Substitutions in a nanobody designed against a DUF4166 protein

The target was a DUF4166 domain-containing protein from Gammaproteobacteria, possibly a single domain of it.

Target sequence: MSMEQRKAVIEKALGDKWNKLDSIIKLHYGLKPGRDAQLHLRGTMNEVYHSRIGKLFLIPGRIFGALVPYKGMAIPTEVRNWTSRGNKQAMYWHRRLFFPGKDPVIFRSKMECVGKNEIFEYVNYGMGIRLQTHAQNNALHFRSLGYVWKVGPFTLRIPNWAILGDAEIIEKAVSDRELFVDFNMVHPLFGKTFSYSGKFVIGKVIENERAKV

Starting nanobody: EVQLLESGGGLVQPGGSLRLSCAASGRTDSILYMGWFRQAPGKGREFVATIFVIDGTTYYGDSVKGRFTISRDNSKNTAYLQMNSLRAEDTAVYYCAAELDNFDDKEFFKDSDYWGQGTQVTVSS

Here is the predicted structure of the unmutated complex.
């Protein structure tokens, strides 16, 4: 496989627009599927919010491992991103949130490019979210296009309004070593159902280290 | 499976120091993170510190930053928590925790957290 064919997930989705992103964002999303590489971030979710309606929907999300069941402020958080030789399409996510008085909350997902400006993020229990992605003001933006749920041999397409609403995610540079993430879900009938924001310090890319699969 | 055994707890005066140890056995080659949490009487569990095994990167809770240091001896599969400048509010049962790397594609979403039994630390004059 030639090195020219290996691009990061977001790099493939954005094409030439990838070069408009701030360098720290390209570092965060720059792992190339098909190689053993990883990146560790640590920081604080300044706020994790969900509404009463969001709490009802978050129970199914907890089953799928996609959503945080608790809310709070100043939540210590670790993020690991990695790629492996065993998967030439995906970048993996592993998030650990340390809510006071609770065991750590673990959120796992994997992210693939599925078309121009489109990525798919798989979460637990066969569920995933389709995301439109673009670069704007040197920041990385995502917007939900809908959900997919694989149940046995069946694939269900679920519009945003049937679950938590429209997701909007912005990741931008704060400094040469710090990122800010802002995530909001807004339902057309119920308003804001979920949000979080936080600032993270990014580490160095580690290649040829043990990223077990 | 991984088993975690804490040691090194005890009674210490304010301003003193203790070193906690957490020895891991079992599937230790799969450990990705090791860390410490604590629980004071009548309170919920609080994050203290973690270490990322691969590169040694550490992260600390705000209440202990600058006073506590987490480290690891890879040859012994043992994590240490050096606790300096101890205060009465550090009194708690300290639990070791580990997260295993279950990241092959078909087991990626399995829960992989393991906990020790805890060791008591008491800071009292």
């Amino acid at each position: 496989m030639s090195m020219e064919q290996r691009k990061a997930v977001i790099e493939k989705a954005l094409g030439d627009k990838w070069n408009k992103l701030d360098s720290i964002i390209k570092l965060h999303y720059g792992l190339k599927p098909g190689r053993d590489a990883q990146l560790h971030l640590r920081g604080t979710m300044n706020e994790v919010y969900h509404s009463r309606i969001g709490k009802l929907f978050l129970i199914p999300g907890r089953i799928f491992g996609a959503l945080v069941p608790y809310k709070g402020m100043a939540i210590p958080t670790e993020v690991r991103n990695w790629t492996s030789r065993g998967n030439k399409q995906a970048m993996y996510w592993h998030r650990r949130l340390f809510f006071p008085g609770k065991d750590p909350v673990i959120f796992r997902s994997k992210m693939e490019c599925v078309g121009k400006n489109e990525i798919f993020e798989y979460v637990n229990y066969g569920m995933g979210i389709r995301l439109q992605t673009h670069a704007q003001n040197n920041a990385l933006h995502f917007r939900s296009l809908g959900y997919v749920w694989k149940v046995g041999p069946f694939t269900l397409r679920i519009p945003n309004w049937a679950i938590l609403g429209d997701a909007e995610i912005i990741e931008k540079a704060v400094s040469d070593r710090e990122l800010f993430v802002d995530f909001n879900m807004v339902h057309p009938l119920f308003g804001k159902t979920f949000s979080y924001s936080g600032k993270f310090v990014i580490g160095k890319v580690i290649e040829n280290e043990r990223a077990k699969v | 499976e991984v088993q975690l055994l804490e040691s090194g707890g005890g009674l210490v005066q304010p301003g003193g120091s203790l070193r906690l140890s957490c020895a891991a056995s079992g599937r230790t080659d799969s450990i990705l993170y090791m860390g410490w949490f604590r629980q004071a009487p009548g309170k919920g569990r609080e994050f203290v510190a973690t270490i990322f095994v691969i590169d040694g990167t550490t992260y600390y809770g705000d209440s202990v930053k600058g006073r506590f240091t987490i480290s690891r001896d890879n040859s012994k599969n043992t994590a240490y928590l050096q606790m300096n400048s101890l205060r009465a509010e550090d009194t708690a049962v300290y639990y070791c925790a580990a997260e295993l790397d279950n990241f092959d594609d078909k087991e990626f979403f399995k829960d992989s957290d393991y906990w020790g039994q805890g060791t008591q630390v008491t800071v009292s004059s």

The site lay across the target's strands and neighbouring loops, mixing basic residues (R42, R80, R96, R108) with aromatic ones (W82, Y92, F98). All structures and changes in binding were computed, not measured. Numbering is sequential along each chain, without an antibody scheme, and residues are the binder's unless marked as the target's. Each variant was made from, and compared with, the running best.

1. Carrying S30→G and S112→A, the binder formed a weaker predicted interaction than the starting design. S30 in CDR1 had grazed target R210, while S112 in CDR3 had hydrogen-bonded to target R108. Alanine lacks a hydroxyl for that bond, but no reliable pose emerged to confirm a cause.

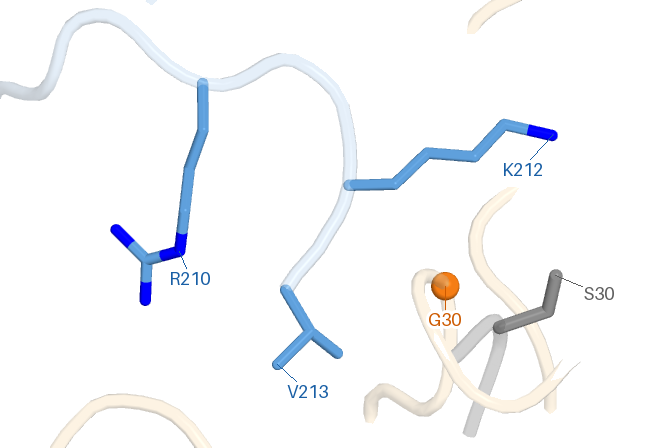
S30→G near target R210, K212 and V213, with the old side chain gray, the new one orange and target residues blue. These views use one predicted model apiece and draw its polar contacts as dashes; the text follows the consensus of the predictions, so the two can differ.

2. T57→D with S112→A probably made a worse binder, by prediction. T57 in CDR2 had rested against target H40 and R42, and the new pose was uncertain. Suspicion fell on the repeated S112→A, though it was not tested alone.

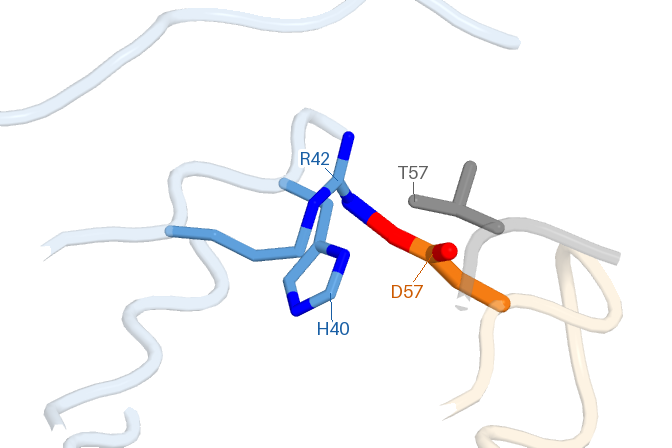
T57→D beside target H40 and R42.

3. Predicted affinity for the F52→Y, D101→R variant went up. In CDR2, tyrosine kept phenylalanine's packing against target H40 and R80 and added hydrogen bonds to target Q38 and R80. R101 in CDR3 found no steady partner. The added hydroxyl was the likelier cause, though not isolated, and both substitutions entered the running best.

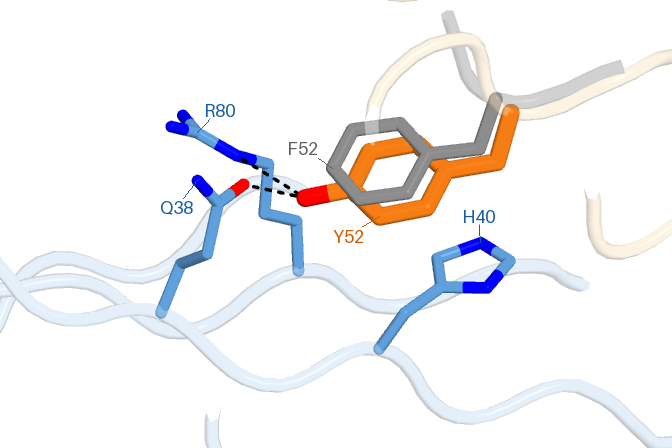
F52→Y with target Q38, H40 and R80.

4. With T57→S and F108→P, the binder was predicted to grip far worse. T57 had touched target R42, and F108 in CDR3 had nestled against target W82, Y92, R108 and S109. Proline removes the aromatic ring and constrains the backbone, a plausible cause, but the complex could not be modelled confidently.

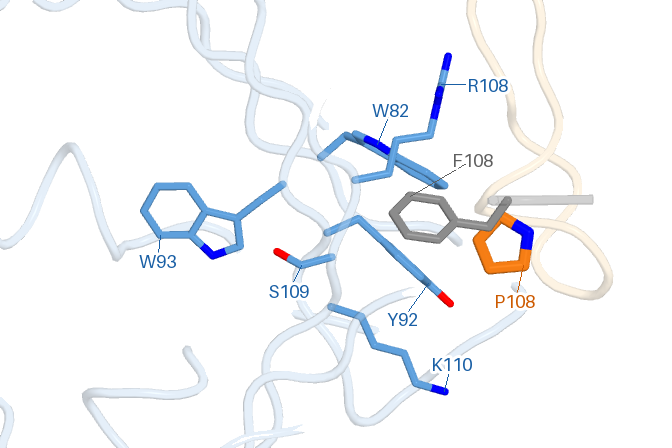
F108→P among target W82, Y92, W93, R108, S109 and K110.

5. Carrying F103→D, the binder formed a stronger predicted interaction. This CDR3 phenylalanine had no steady contact in the running best, whereas aspartate formed a salt bridge with target R80 and lay against target W82. An acid apparently suited this basic spot, and D103 was carried forward.

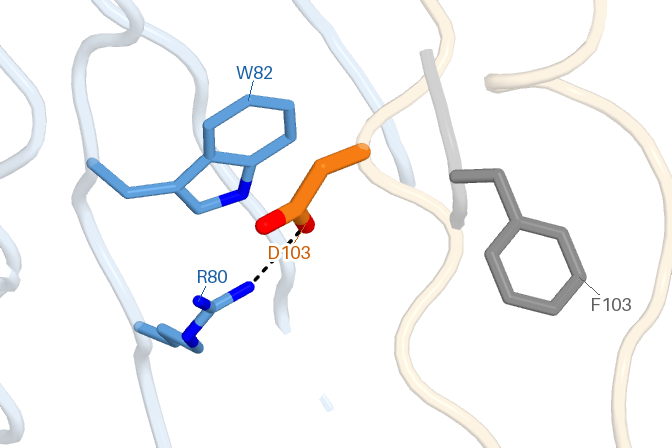
F103→D near target R80 and W82, with the old binder laid onto the new pose.

6. I54→D with R101→A gave what was probably a far worse binder in the model. I54 in CDR2 had leaned on target Q38 and I206; aspartate hydrogen-bonded to the former but left the latter. Alanine removed a positive charge near target R80, yet the pose shifted and Y33 lost target H40 and E78, perhaps outweighing that relief.

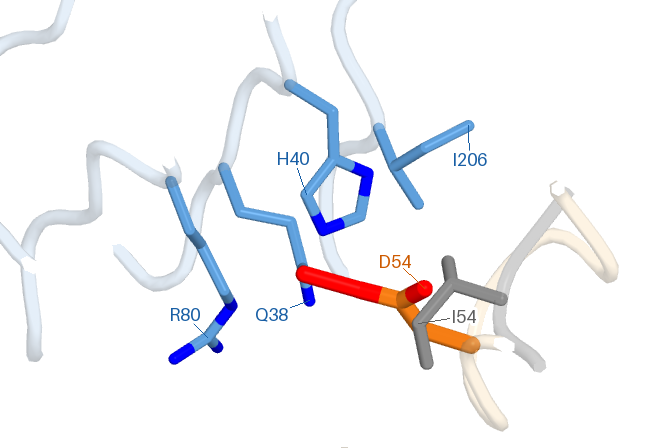
I54→D with target Q38, H40, R80 and I206.

7. Predicted affinity for the K110→E variant went down sharply. This CDR3 position kept its backbone hydrogen bond to target R108, but E99 lost its salt bridge to that arginine. The charge reversal may have disturbed the loop, since the position's own contact did not explain the drop.

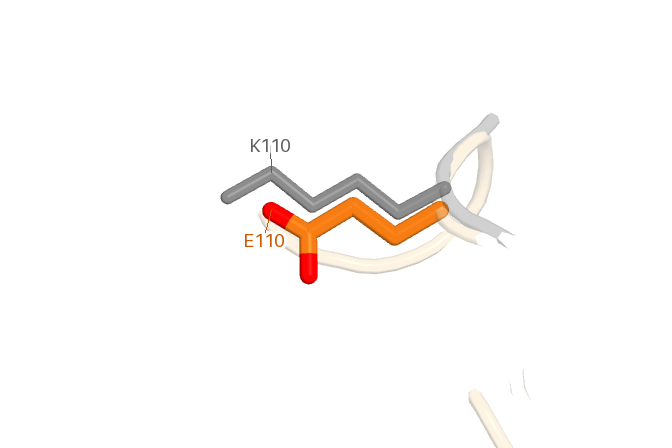
K110→E, with no target residue close enough to draw.

8. With Y33→N and T58→S, the modelled grip was far worse. Y33 in CDR1 had hydrogen-bonded to target H40 and packed against target H40, E78 and R96, while T58 in CDR2 only brushed target R42. Losing the ring seemed the greater cost, although no dependable pose was available to check.

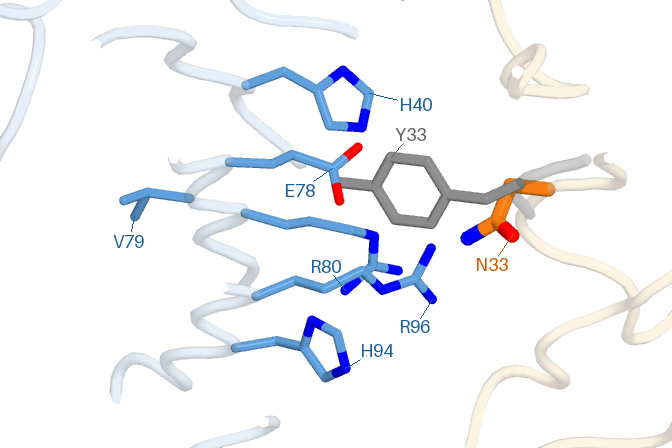
Y33→N among target H40, E78, V79, R80, H94 and R96.

9. Carrying Y52→R, the binder formed a far weaker predicted interaction. Tyrosine had hydrogen-bonded to target Q38 and lain against target H40 and R80. The new pose was unresolved, but arginine presumably gave up the ring's fit while bringing like charge toward target R80.

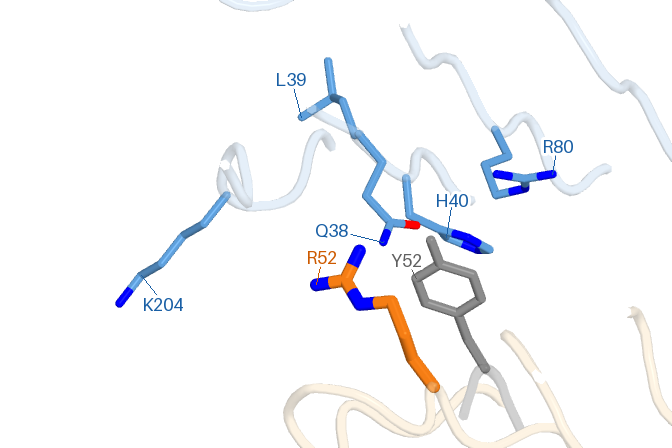
Y52→R near target Q38, L39, H40, R80 and K204.

10. D103→W with F108→V was predicted to make a far worse binder. Tryptophan could not replace the salt bridge to target R80, and valine offered less surface for target W82, Y92, R108 and S109. Either might have been responsible, and no convincing pose emerged.

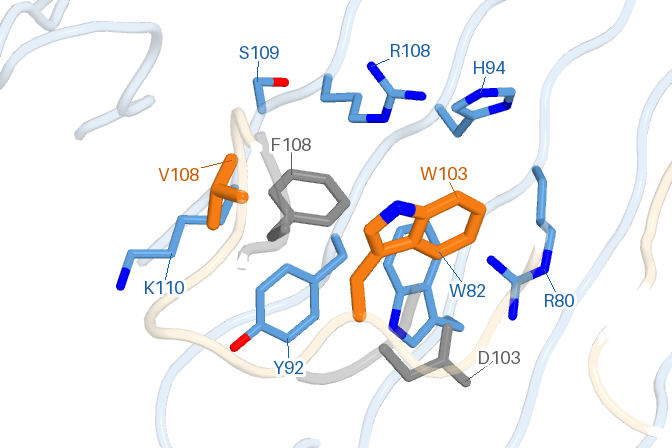
F108→V and D103→W with target R80, W82, Y92, H94, R108, S109 and K110.

11. Predicted affinity for the Y52→A, F109→Y variant fell steeply. Alanine lost tyrosine's contacts with target Q38, H40 and R80. In CDR3, F109 had covered target R108, V123 and N124, but tyrosine retained only the last. Both sites lost packing, so the blame could not be divided.

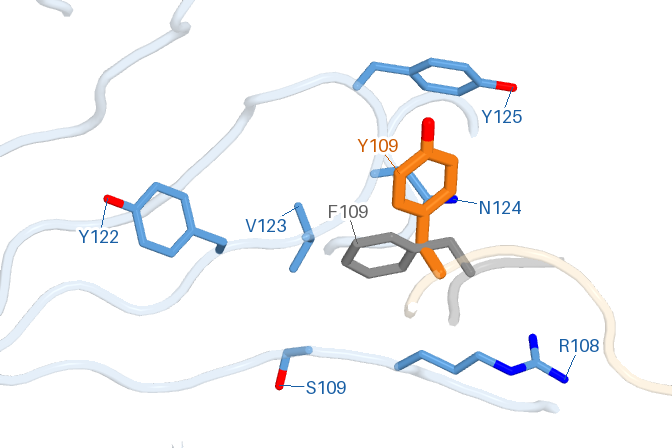
F109→Y beside target R108, S109, Y122, V123, N124 and Y125.

12. With Y33→F, the binder was predicted to grip far worse. The ring still sat against target H40, E78 and R96, but the hydrogen bond to target H40 was gone. Since only the hydroxyl had been removed, this polar patch appeared to need it as well as the ring.

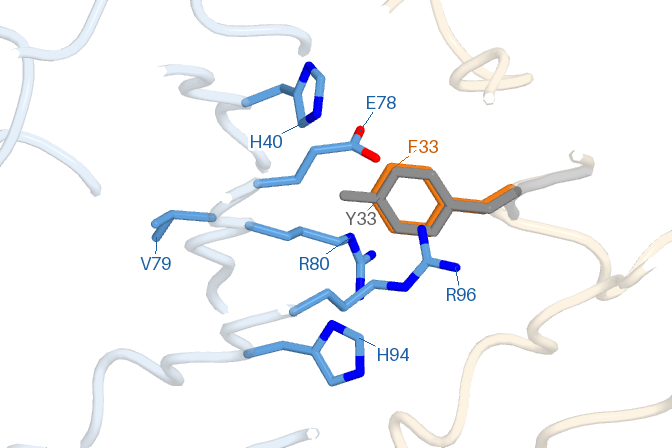
Y33→F among target H40, E78, V79, R80, H94 and R96.

13. Carrying E99→I, the binder formed a weaker predicted interaction. This CDR3 glutamate had hydrogen-bonded to target H94 and formed salt bridges with target R96 and R108. Isoleucine merely touched target R96, probably leaving the basic cluster short of a countercharge.

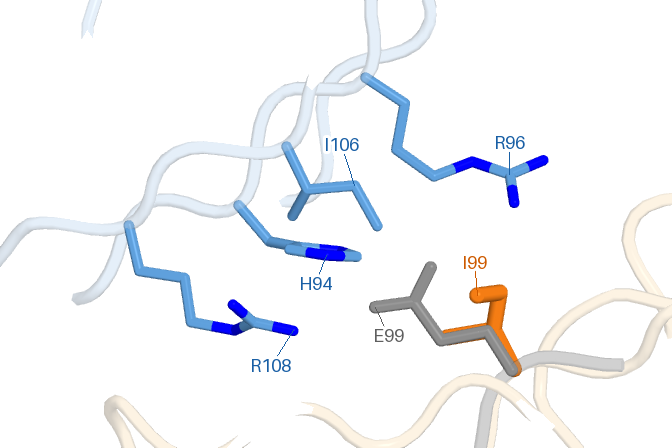
E99→I with target H94, R96, I106 and R108.

14. D113→Y probably made a better binder, by prediction. The CDR3 aspartate had no steady contact, whereas tyrosine packed against target P104, and F109 gained a backbone hydrogen bond to target R108. Aromatic rings sit well against proline, which may explain the gain. Y113 joined the running best.

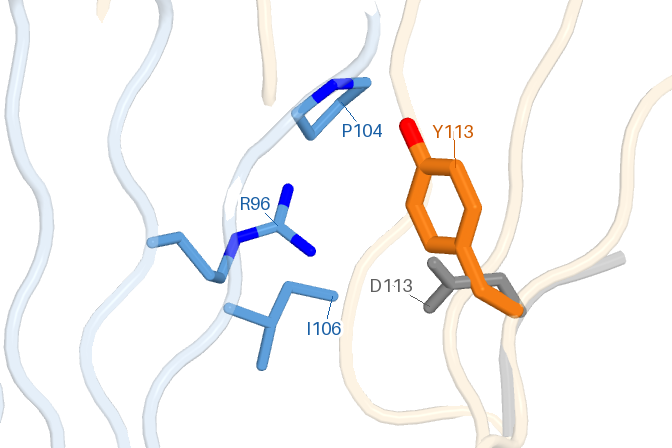
D113→Y near target R96, P104 and I106.

15. Predicted affinity for the S30→D, L32→E variant went down. Position 30 remained without a steady partner, while E32 in CDR1 kept leucine's packing on target R80 and added a salt bridge. That arginine was already paired with D103, so another acid may have added little, and F109 lost its backbone bond to target R108.

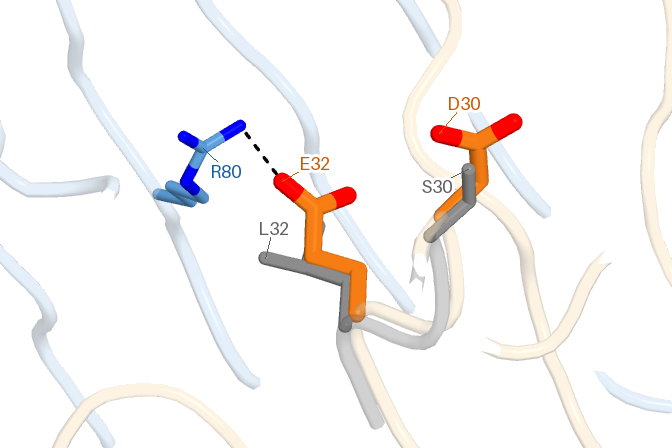
L32→E and S30→D, shown with target R80.

16. With E107→N, the modelled grip was worse. Neither side chain at this CDR3 position touched the target steadily, but D105 lost its hydrogen bond to target N87, and F108 its contact with target K110. The effect was presumably indirect, through loop shape or charge.

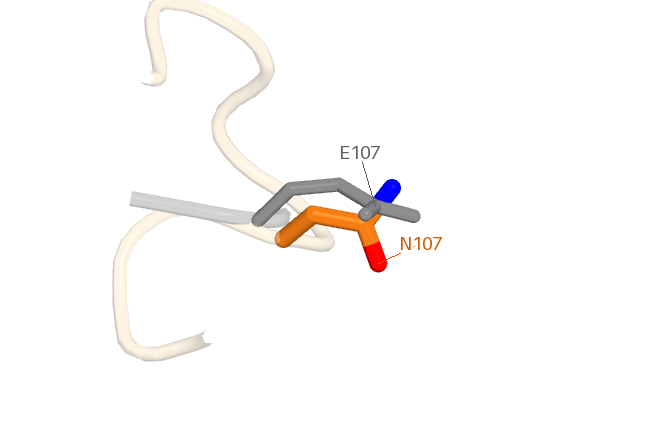
E107→N, with no target residue near enough to show.

17. Carrying T50→H and Y52→T, the binder formed a far weaker predicted interaction. In CDR2, histidine turned a glancing contact with target E78 into a hydrogen bond and also reached target F98. Threonine kept target H40 but lost target Q38 and R80, again suggesting that position 52 needed its tyrosine, though histidine might also have interfered.

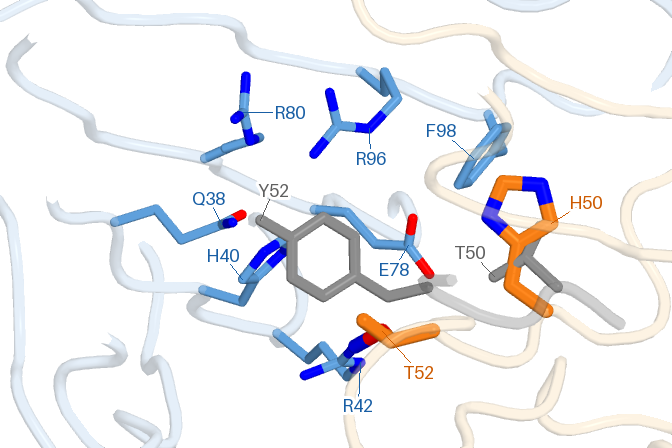
Y52→T and T50→H with target Q38, H40, R42, E78, R80, R96 and F98.

18. D103→Y with F108→P was predicted to give a far worse binder. The pair removed both the acid facing target R80 and the ring lying against target Y92, R108, S109 and K110. With no trustworthy pose, their effects could not be separated.

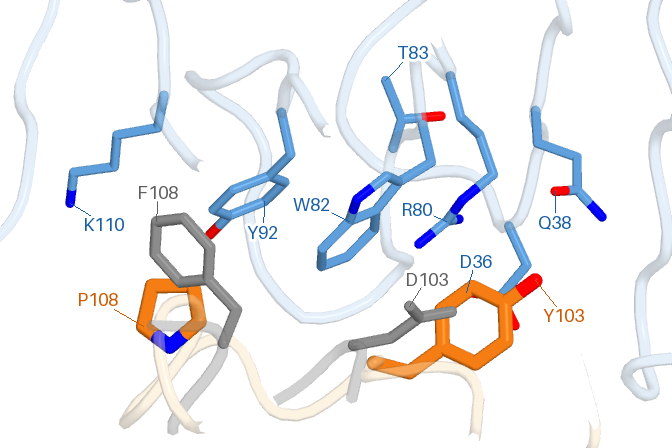
D103→Y and F108→P with target D36, Q38, R80, W82, T83, Y92 and K110.

The overall best was variant 14, carrying F52→Y, D101→R, F103→D and D113→Y. It was predicted to bind far better than the start, with a confidently modelled interface.

Final nanobody: EVQLLESGGGLVQPGGSLRLSCAASGRTDSILYMGWFRQAPGKGREFVATIYVIDGTTYYGDSVKGRFTISRDNSKNTAYLQMNSLRAEDTAVYYCAAELRNDDDKEFFKDSYYWGQGTQVTVSS

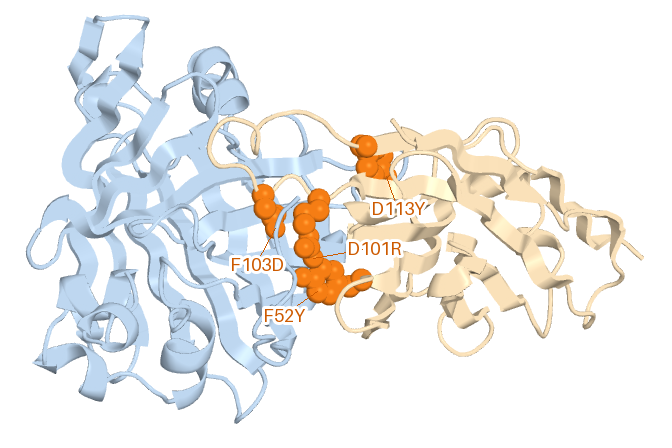
The whole final complex, with the target pale blue, the binder pale orange and side chains differing from the start as orange spheres.

The predictions favored tyrosines at 33 and 52, supplying both packing and hydrogen bonds around target Q38, H40 and R80. They favored acids at 99, facing target R96 and R108, and at 103, facing target R80, along with an aromatic ring at 113 against target P104. F108 and F109 lay around target R108 and seemed worth keeping, although neither was changed alone. Framework F37, F47 and W115, with Y59 in CDR2, supplied untested packing across target P76, F98 and P104.

The predictions argued against removing the hydroxyl at 33, putting small or basic residues at 52, or replacing the acid at 99 with a hydrophobic side chain. They also discouraged adding acids indiscriminately to match this basic surface, and casually altering E107 or K110, whose side chains seemed to matter without a direct contact.